Q: The target is the ubiquitin-like-conjugating enzyme ATG10 from Spiruromorpha, or possibly one domain of it. The site mixes greasy helix surfaces with charged side chains and exposed loop backbone. How does a 63-residue minibinder cover the greasy parts without stranding polar groups away from water?

The target sequence is MGTISKAKFDQDIEELVRKTADFDISYQWHIKEHRNGQFCANNSVVERNGETIMRTFHITYSEIYNVPILWFIFSRQTGALLDIDEILEMIPVDTRKRLMADSLTSISQREHPFFNLFFYHIHPCKTAAVMKNVIYDNYIISWLSIFASLLHLLPLPNELFTKNDSSLIRVQNSE

The starting binder is PPGLTPGELLADIIFELLDIAARPGPRDDREREARRVVRRRAPGRPFWANLASAFVQFLFHDQ

In silico complex, binder last:
Amino acid sequence: MGTISKAKFDQDIEELVRKTADFDISYQWHIKEHRNGQFCANNSVVERNGETIMRTFHITYSEIYNVPILWFIFSRQTGALLDIDEILEMIPVDTRKRLMADSLTSISQREHPFFNLFFYHIHPCKTAAVMKNVIYDNYIISWLSIFASLLHLLPLPNELFTKNDSSLIRVQNSE
Amino acid sequence: PPGLTPGELLADIIFELLDIAARPGPRDDREREARRVVRRRAPGRPFWANLASAFVQFLFHDQ
Repeated sequence: MGTISKAKFDQDIEELVRKTADFDISYQWHIKEHRNGQFCANNSVVERNGETIMRTFHITYSEIYNVPILWFIFSRQTGALLDIDEILEMIPVDTRKRLMADSLTSISQREHPFFNLFFYHIHPCKTAAVMKNVIYDNYIISWLSIFASLLHLLPLPNELFTKNDSSLIRVQNSE
Repeated sequence: PPGLTPGELLADIIFELLDIAARPGPRDDREREARRVVRRRAPGRPFWANLASAFVQFLFHDQ
């Protein structure tokens, strides 16, 4: 199927938050509660071309597609937002060219489900097909590993992969 | 030179699989090459091997 229930989504983002709680602050995820549901957020800072860029990522659940959606917005210390061309310039050239040629990572700007603010997001239309054959314990960690890696803007710490290799070894041995 | 981070390595694998799938030539040959890449690039890394193998299945059978 490649989709995820809202209940499993909620369990899996709570586990992501627990698994990242002892990482450096820039790798941590935090649950955010909103009257319309919960989502999780990661915030980090990167230095580029002599300026400090604040990177915000949100993971929300899509009731339409039954998959997670990765949202992002980048800002300067002044509060000014980066446009998509500026964000894409932060991706290494070779990776950016491959990303632009690939249909899996269609990026568009839409109003965030919980805020009156436009975020960029990876369109969820191919997410279920990509995830269909993934054997996962935590759907969000597997999904994030693929899509954050393709985007190349959200670094994932080595410890997250190490923790999941141990979990998956247990699953393979059971099979 | 410093090695790739875990995320960079996974991304590099996935983009190599995309490149192989886009090549001209028989589909079976391309799929066989793609599966060889997964075995070569992800030894001893079941999480990555699982993700990369599922991605091969998506590219050649489930698009």

A: Comparing variants shows how, with each judged against the best design so far, called the parent sequence. Every structure and binding outcome here is computed, and nothing is measured. The binder meets the target through its first and third helices.

Q: Binder Leu10, in the first helix, rests against target Ser145. Is the L10N variant an improvement over the parent sequence for binding?

A: No, it's a predicted step backward. Asn10 hydrogen-bonds to the backbone of target Ser145, while binder Pro46 and Phe47 lose some packing. The bond probably fails to repay the cost of taking an amide out of water.

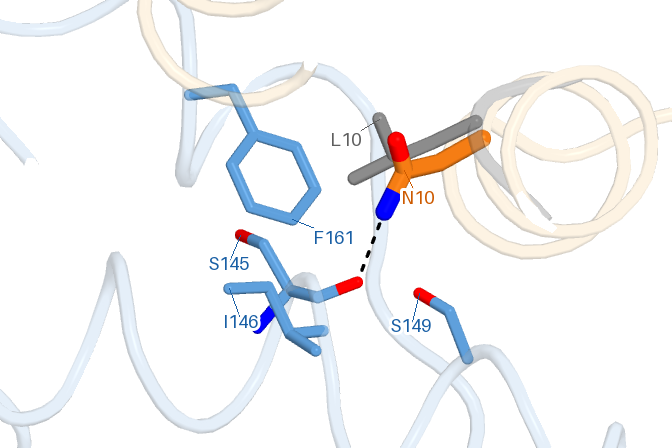
L10N is shown with the old side chain in gray, the new one in orange, and target Ser145, Ile146, Ser149 and Phe161 in blue. Here and below, any dashes link polar atoms that lie close in one sampled model; only those that persist from model to model count as bonds in the text.

Q: Binder Gly7, in the same helix, makes a backbone hydrogen bond to target Ser149. Does G7Q make the binder stickier?

A: Yes, much stickier by prediction. Gln7 lies against target Ser149, Pro155, Leu156 and Phe161, and hydrogen-bonds to the backbone of Leu154 and Leu156. It seems to fill space that glycine leaves empty while giving the loop backbone a polar partner. G7Q enters the parent sequence.

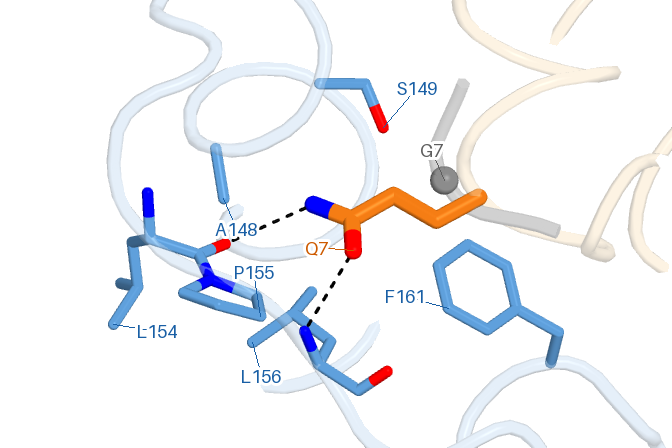
G7Q is shown with target Ser149, Leu154, Pro155, Leu156 and Phe161.

Q: Binder Phe15, further along that helix, touches target Thr95, Arg98 and Leu150. Is binding increased, decreased or unchanged with F15W?

A: Essentially unchanged in the prediction. Trp15 keeps those neighbors and reaches target Leu99, but binder Leu18 loses touch with target Asp102. Either ring seems to cover this patch adequately, and Phe15 stays.

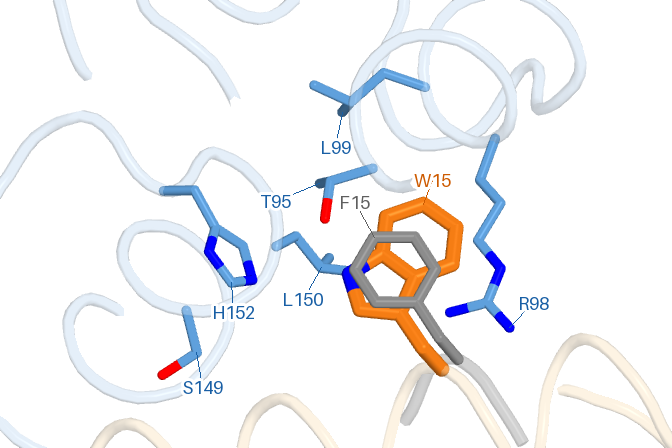
F15W is shown with target Thr95, Arg98, Leu99 and Leu150.

Q: In the third helix, binder Phe47 meets target Ser142, Ser145 and Phe161, and binder Gln57 meets target Asn133. Should I expect F47K/Q57T to boost binding?

A: No, expect a decline. Lys47 still touches target Phe161 and hydrogen-bonds to the backbone of Leu160, but leaves the serines. Thr57 stays against target Asn133. Trading a ring for a charge may be the cost, though the two changes are not separated here.

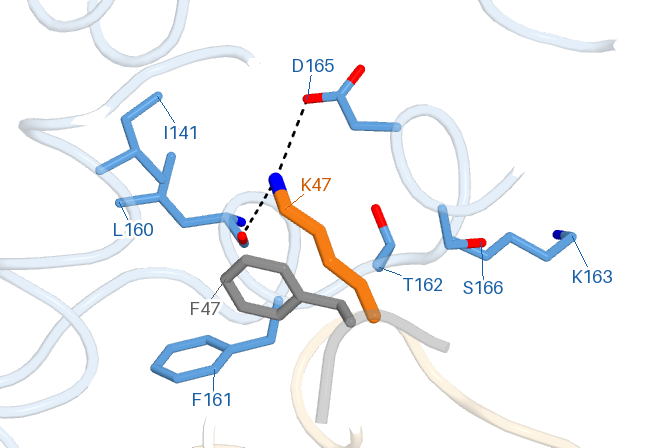
F47K is shown with target Ile141, Leu160, Phe161 and Asp165.

Q: Binder Gln7 holds the target loop at Leu154 and Leu156. Is Q7E an improvement over the parent sequence?

A: No, it's a large step backward in predicted binding. Glu7 keeps target Ser149 and the bond to Leu156, but loses the bond to Leu154 and the packing against Pro155, Leu156 and Phe161. Glutamine both donates and accepts hydrogen bonds, whereas charged glutamate only accepts, so it likely cannot satisfy a backbone carbonyl in this loop.

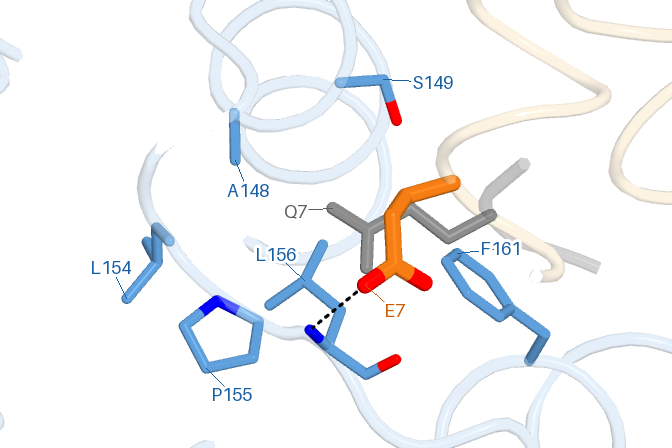
Q7E is shown with target Ser149, Leu154, Pro155 and Leu156.

Q: Binder Phe47 still sits against target Ser142, Ser145 and Phe161. Does F47Y make the binder stickier?

A: No, it is modelled as about equally sticky. Tyr47 hydrogen-bonds to target Ser145 and Asn164, and through its backbone to Asp165. The new bonds may only replace ones otherwise made with water. The parent sequence keeps Phe47.

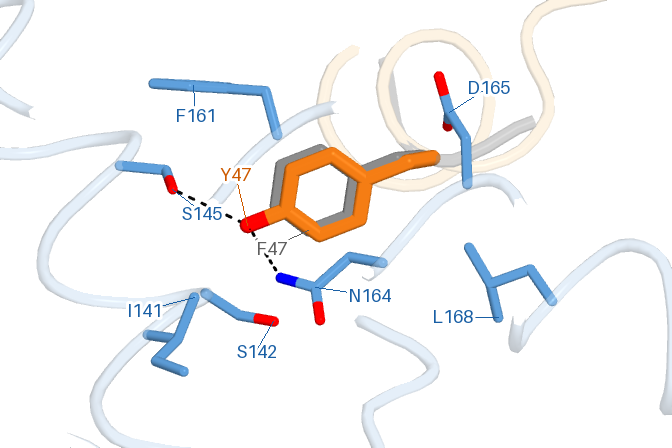
F47Y is shown with target Ser145, Phe161, Asn164 and Asp165.

Q: Binder Phe55, in the third helix, covers target Leu104 and Val130. How would you classify the effect of F55G on binding?

A: Decreased, according to the prediction. Gly55 makes no consistent contact with the target. Removing the ring probably uncovers a hydrophobic patch, and glycine may also loosen the helix.

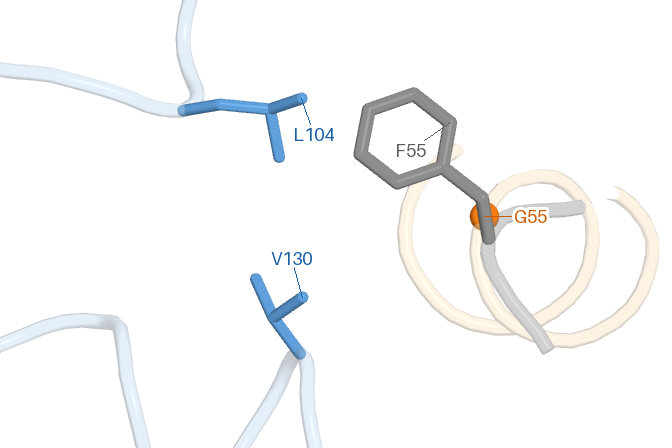
F55G is shown with target Leu104 and Val130.

Q: Binder Asn50, in the same helix, leans on target Ile135 and hydrogen-bonds to its backbone. Should I expect a boost from N50Y?

A: No, expect a steep decline. Tyr50 bonds to the backbone of target Asn133 and Ile135 and touches Val134 and Ile135, while binder Ile14 loses target Ile146. These contacts hardly explain so large a drop, though the bulkier ring may shift how the binder sits.

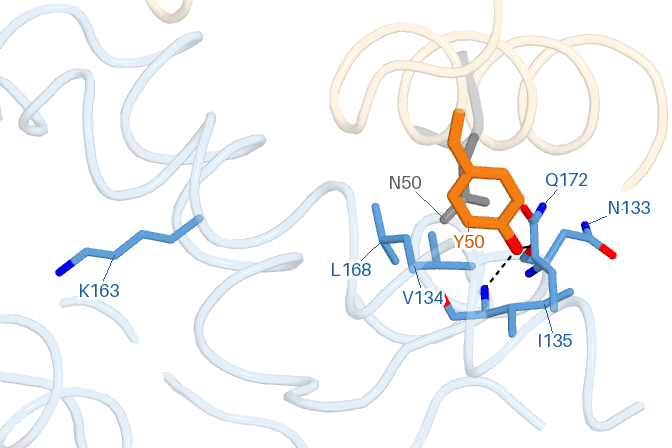
N50Y is shown with target Asn133, Val134 and Ile135.

Q: Binder Pro6, at the start of the first helix, rests on target Asn158 and Phe161. Is P6M an improvement?

A: No, the prediction is a large step backward. The variant cannot be placed reliably on the target, so its contacts are unknown. Proline's compact, rigid ring may set up the start of the helix in a way that flexible methionine cannot.

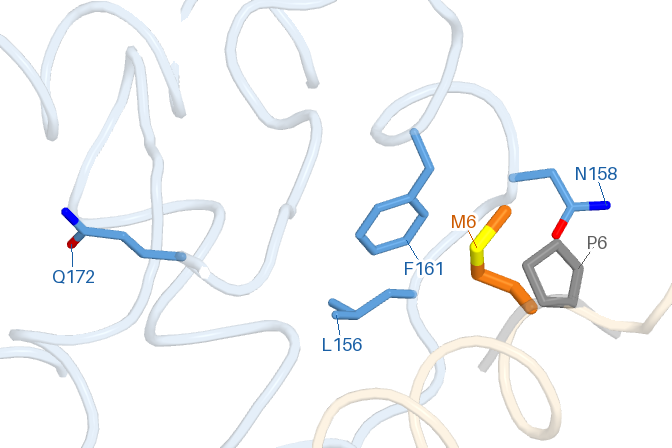
P6M is shown with target Leu156, Asn158 and Phe161.

Q: Binder Phe58, late in the third helix, lies over target Leu104, Ala129 and Val130. Does F58R make the binder stickier?

A: No, it is predicted to be far less sticky. Of those neighbors, Arg58 keeps only Ala129, and its positive charge comes close to target Lys126. Lost hydrophobic cover and charge repulsion probably both contribute.

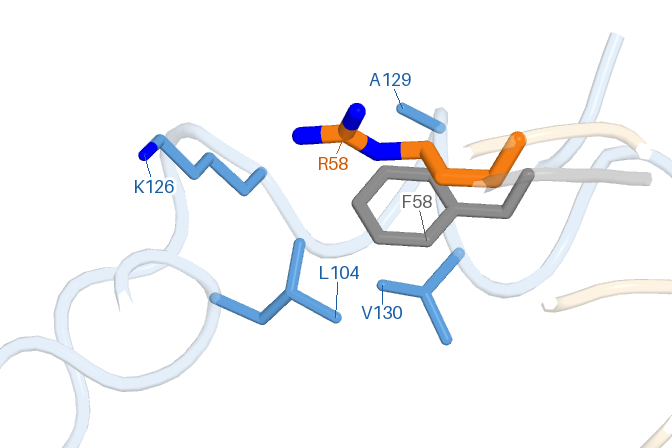
F58R is shown with target Leu104, Lys126, Ala129 and Val130.

Q: In the first helix, binder Ile14 touches target Ile146 and Leu150, and binder Leu18 touches target Asp102. Does I14L/L18M leave binding increased, decreased or unchanged?

A: Greatly increased, as computed. Leu14 and Met18 keep the same partners, and binder Phe15 gains target His152, so the contacts explain little of the gain. Leucine favors helices more than isoleucine does, and flexible methionine may settle more snugly, but neither can be credited alone. Both join the parent sequence.

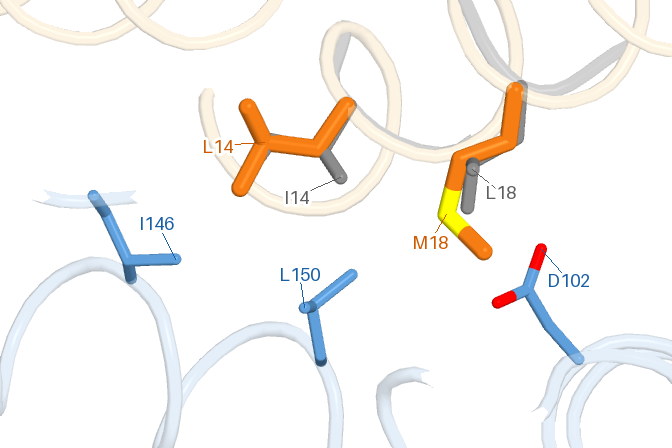
I14L/L18M is shown with target Asp102, Ile146 and Leu150.

Q: Binder Pro46, early in the third helix, now touches target Leu168, and binder Phe58 touches target Leu104, Lys126, Ala129 and Val130. Should I expect P46N/F58N to boost binding?

A: No, expect a sharp decline. No dependable bound arrangement emerges. A polar residue at binder position 58 may again suit the hydrophobic patch poorly, as with F58R, but losing the proline could matter too.

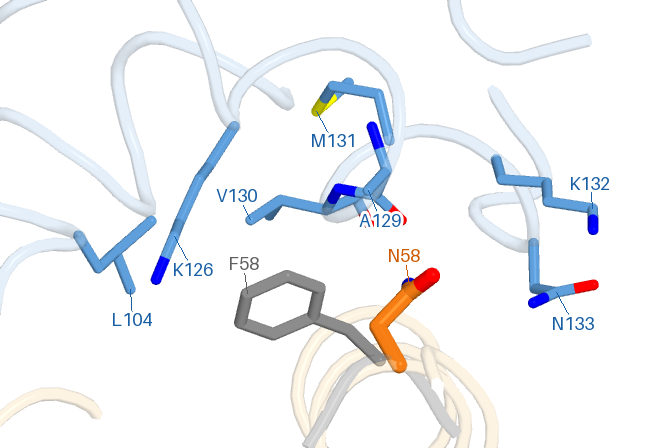
F58N is laid onto the parent's pose, with target Leu104, Lys126, Ala129 and Val130.

Q: Binder Trp48, in the third helix, contacts target Phe161. Is the W48I variant an improvement over the parent sequence?

A: Yes, a predicted improvement. Ile48 still meets target Phe161, while binder Leu10 gains target Ser149, binder Pro46 gains target Asp165, and binder Phe47 gains target Ile141. The smaller hydrophobic side chain may let both helices seat more closely. W48I is carried forward.

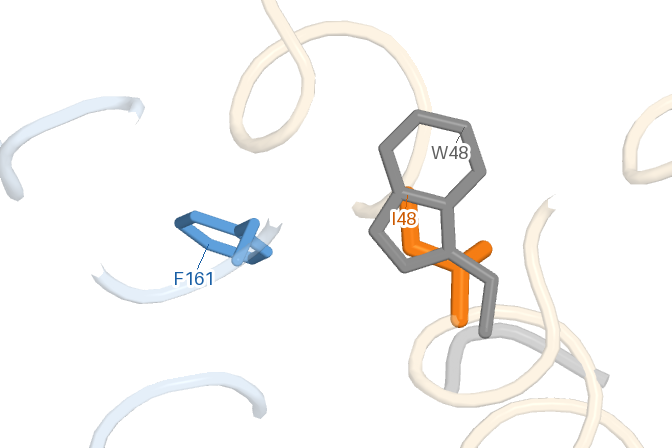
W48I is shown with target Phe161.

Q: In that helix, binder Ala54 faces target Asn133 and Val134, and binder Phe58 covers its patch beside target Lys126. Does A54L/F58M make the binder stickier?

A: No, less sticky in the model. Leu54 keeps the same neighbors, and Met58 holds target Leu104, Ala129 and Val130 but not Lys126. Binder Asn50 also loses its bond and packing with target Ile135. Leucine might push the loop away, or methionine might replace the ring poorly, and this pair cannot tell us which.

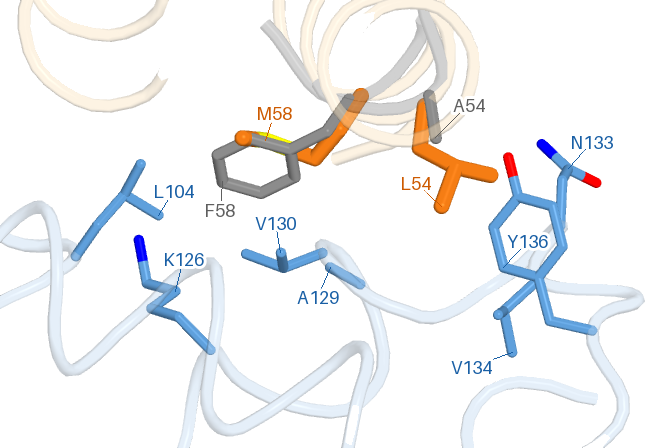
A54L/F58M is shown with target Leu104, Lys126, Val130, Asn133 and Val134.

Q: Binder Phe47 now spans target Ile141, Ser142, Ser145, Phe161, Asn164, Asp165 and Leu168. How would you classify the effect of F47H?

A: Predicted binding is about unchanged, although His47 keeps only target Phe161. The contacts do not explain that tolerance. Taken with F47Y, it suggests that a ring beside Phe161 may be enough. Phe47 stays.

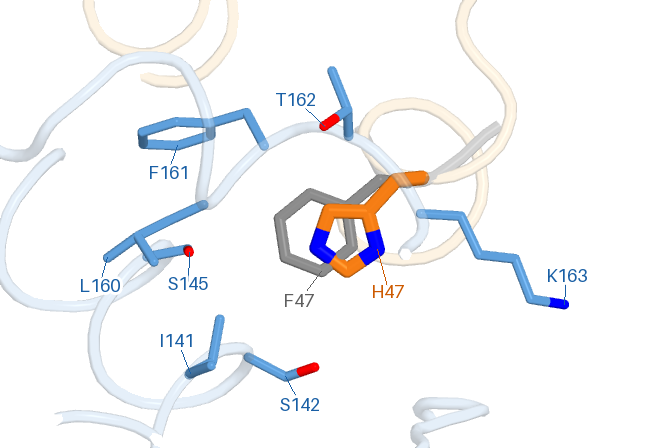
F47H is shown with target Ile141, Ser142, Ser145 and Phe161.

Q: Binder Gln57 lies against target Asn133. Should I expect Q57E to boost binding?

A: No, expect no real change. Glu57 keeps that contact, though binder Asp62 loses its hydrogen bond to target Asn133. Unlike binder Gln7, Gln57 makes no hydrogen bond to the target, which may be why the same substitution is tolerated here. The parent sequence keeps glutamine.

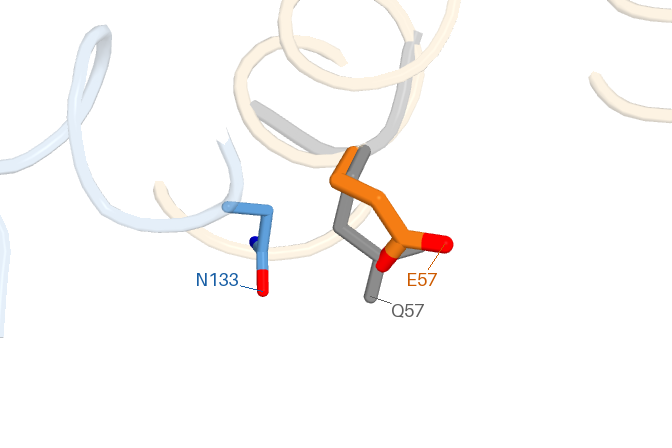
Q57E is shown with target Asn133.

Q: Binder Asp19, in the first helix, forms a salt bridge with target Arg98. Is D19Y an improvement?

A: No, it's predicted to be on par, so Asp19 stays. Tyr19 finds no lasting partner, and binder Phe15 loses target Leu99. The salt bridge probably adds little, as is common where water competes for the charges.

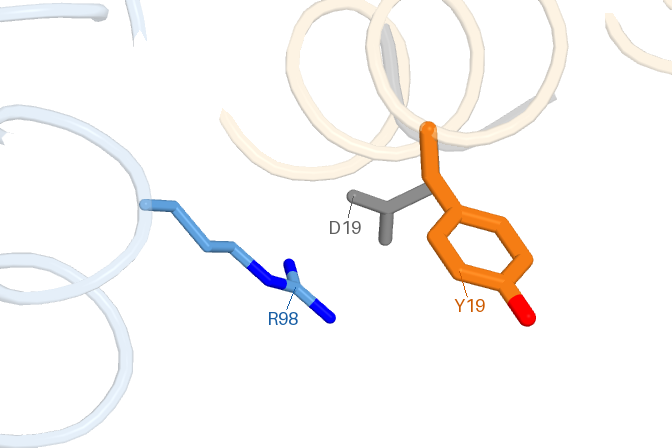
D19Y is shown with target Arg98.

Q: Which design ranks best overall?

A: The one carrying G7Q/I14L/L18M/W48I. It is predicted to bind far better than the start, with a confidently modelled interface.

Its sequence is PPGLTPQELLADILFELMDIAARPGPRDDREREARRVVRRRAPGRPFIANLASAFVQFLFHDQ

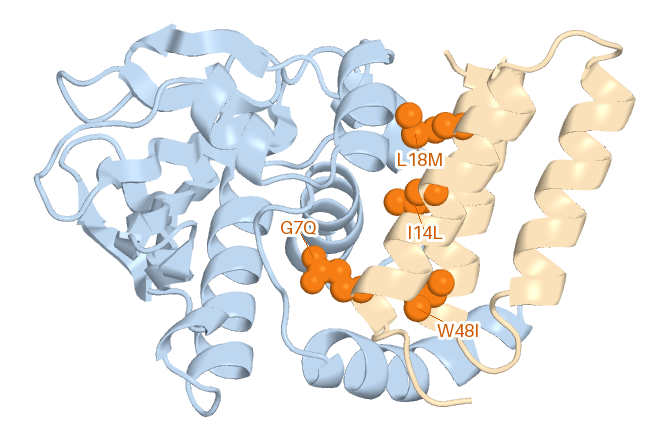
The whole final complex is shown with the target in pale blue, the binder in pale orange, and the side chains that differ from the start as orange spheres.

Q: What does this target want from a binder?

A: In the binder's first helix, the predictions favor proline at 6, a neutral glutamine at 7 to pair with the target's loop backbone, and leucine over asparagine at 10. They also favor Leu14 and Met18 as a pair, with either phenylalanine or tryptophan at 15.

In the third helix, they favor a ring at 47, isoleucine over tryptophan at 48, a compact asparagine at 50, and phenylalanines at 55 and 58 to cover the patch around target Leu104. Binder positions 19 and 57 look more forgiving.

They argue against a negative charge at binder position 7, a bulky ring at 50, removing the side chain at 55, and a positive charge near target Lys126. An added hydrogen bond is no guarantee of better predicted binding, and seems to help only when the side chain also fits its surroundings.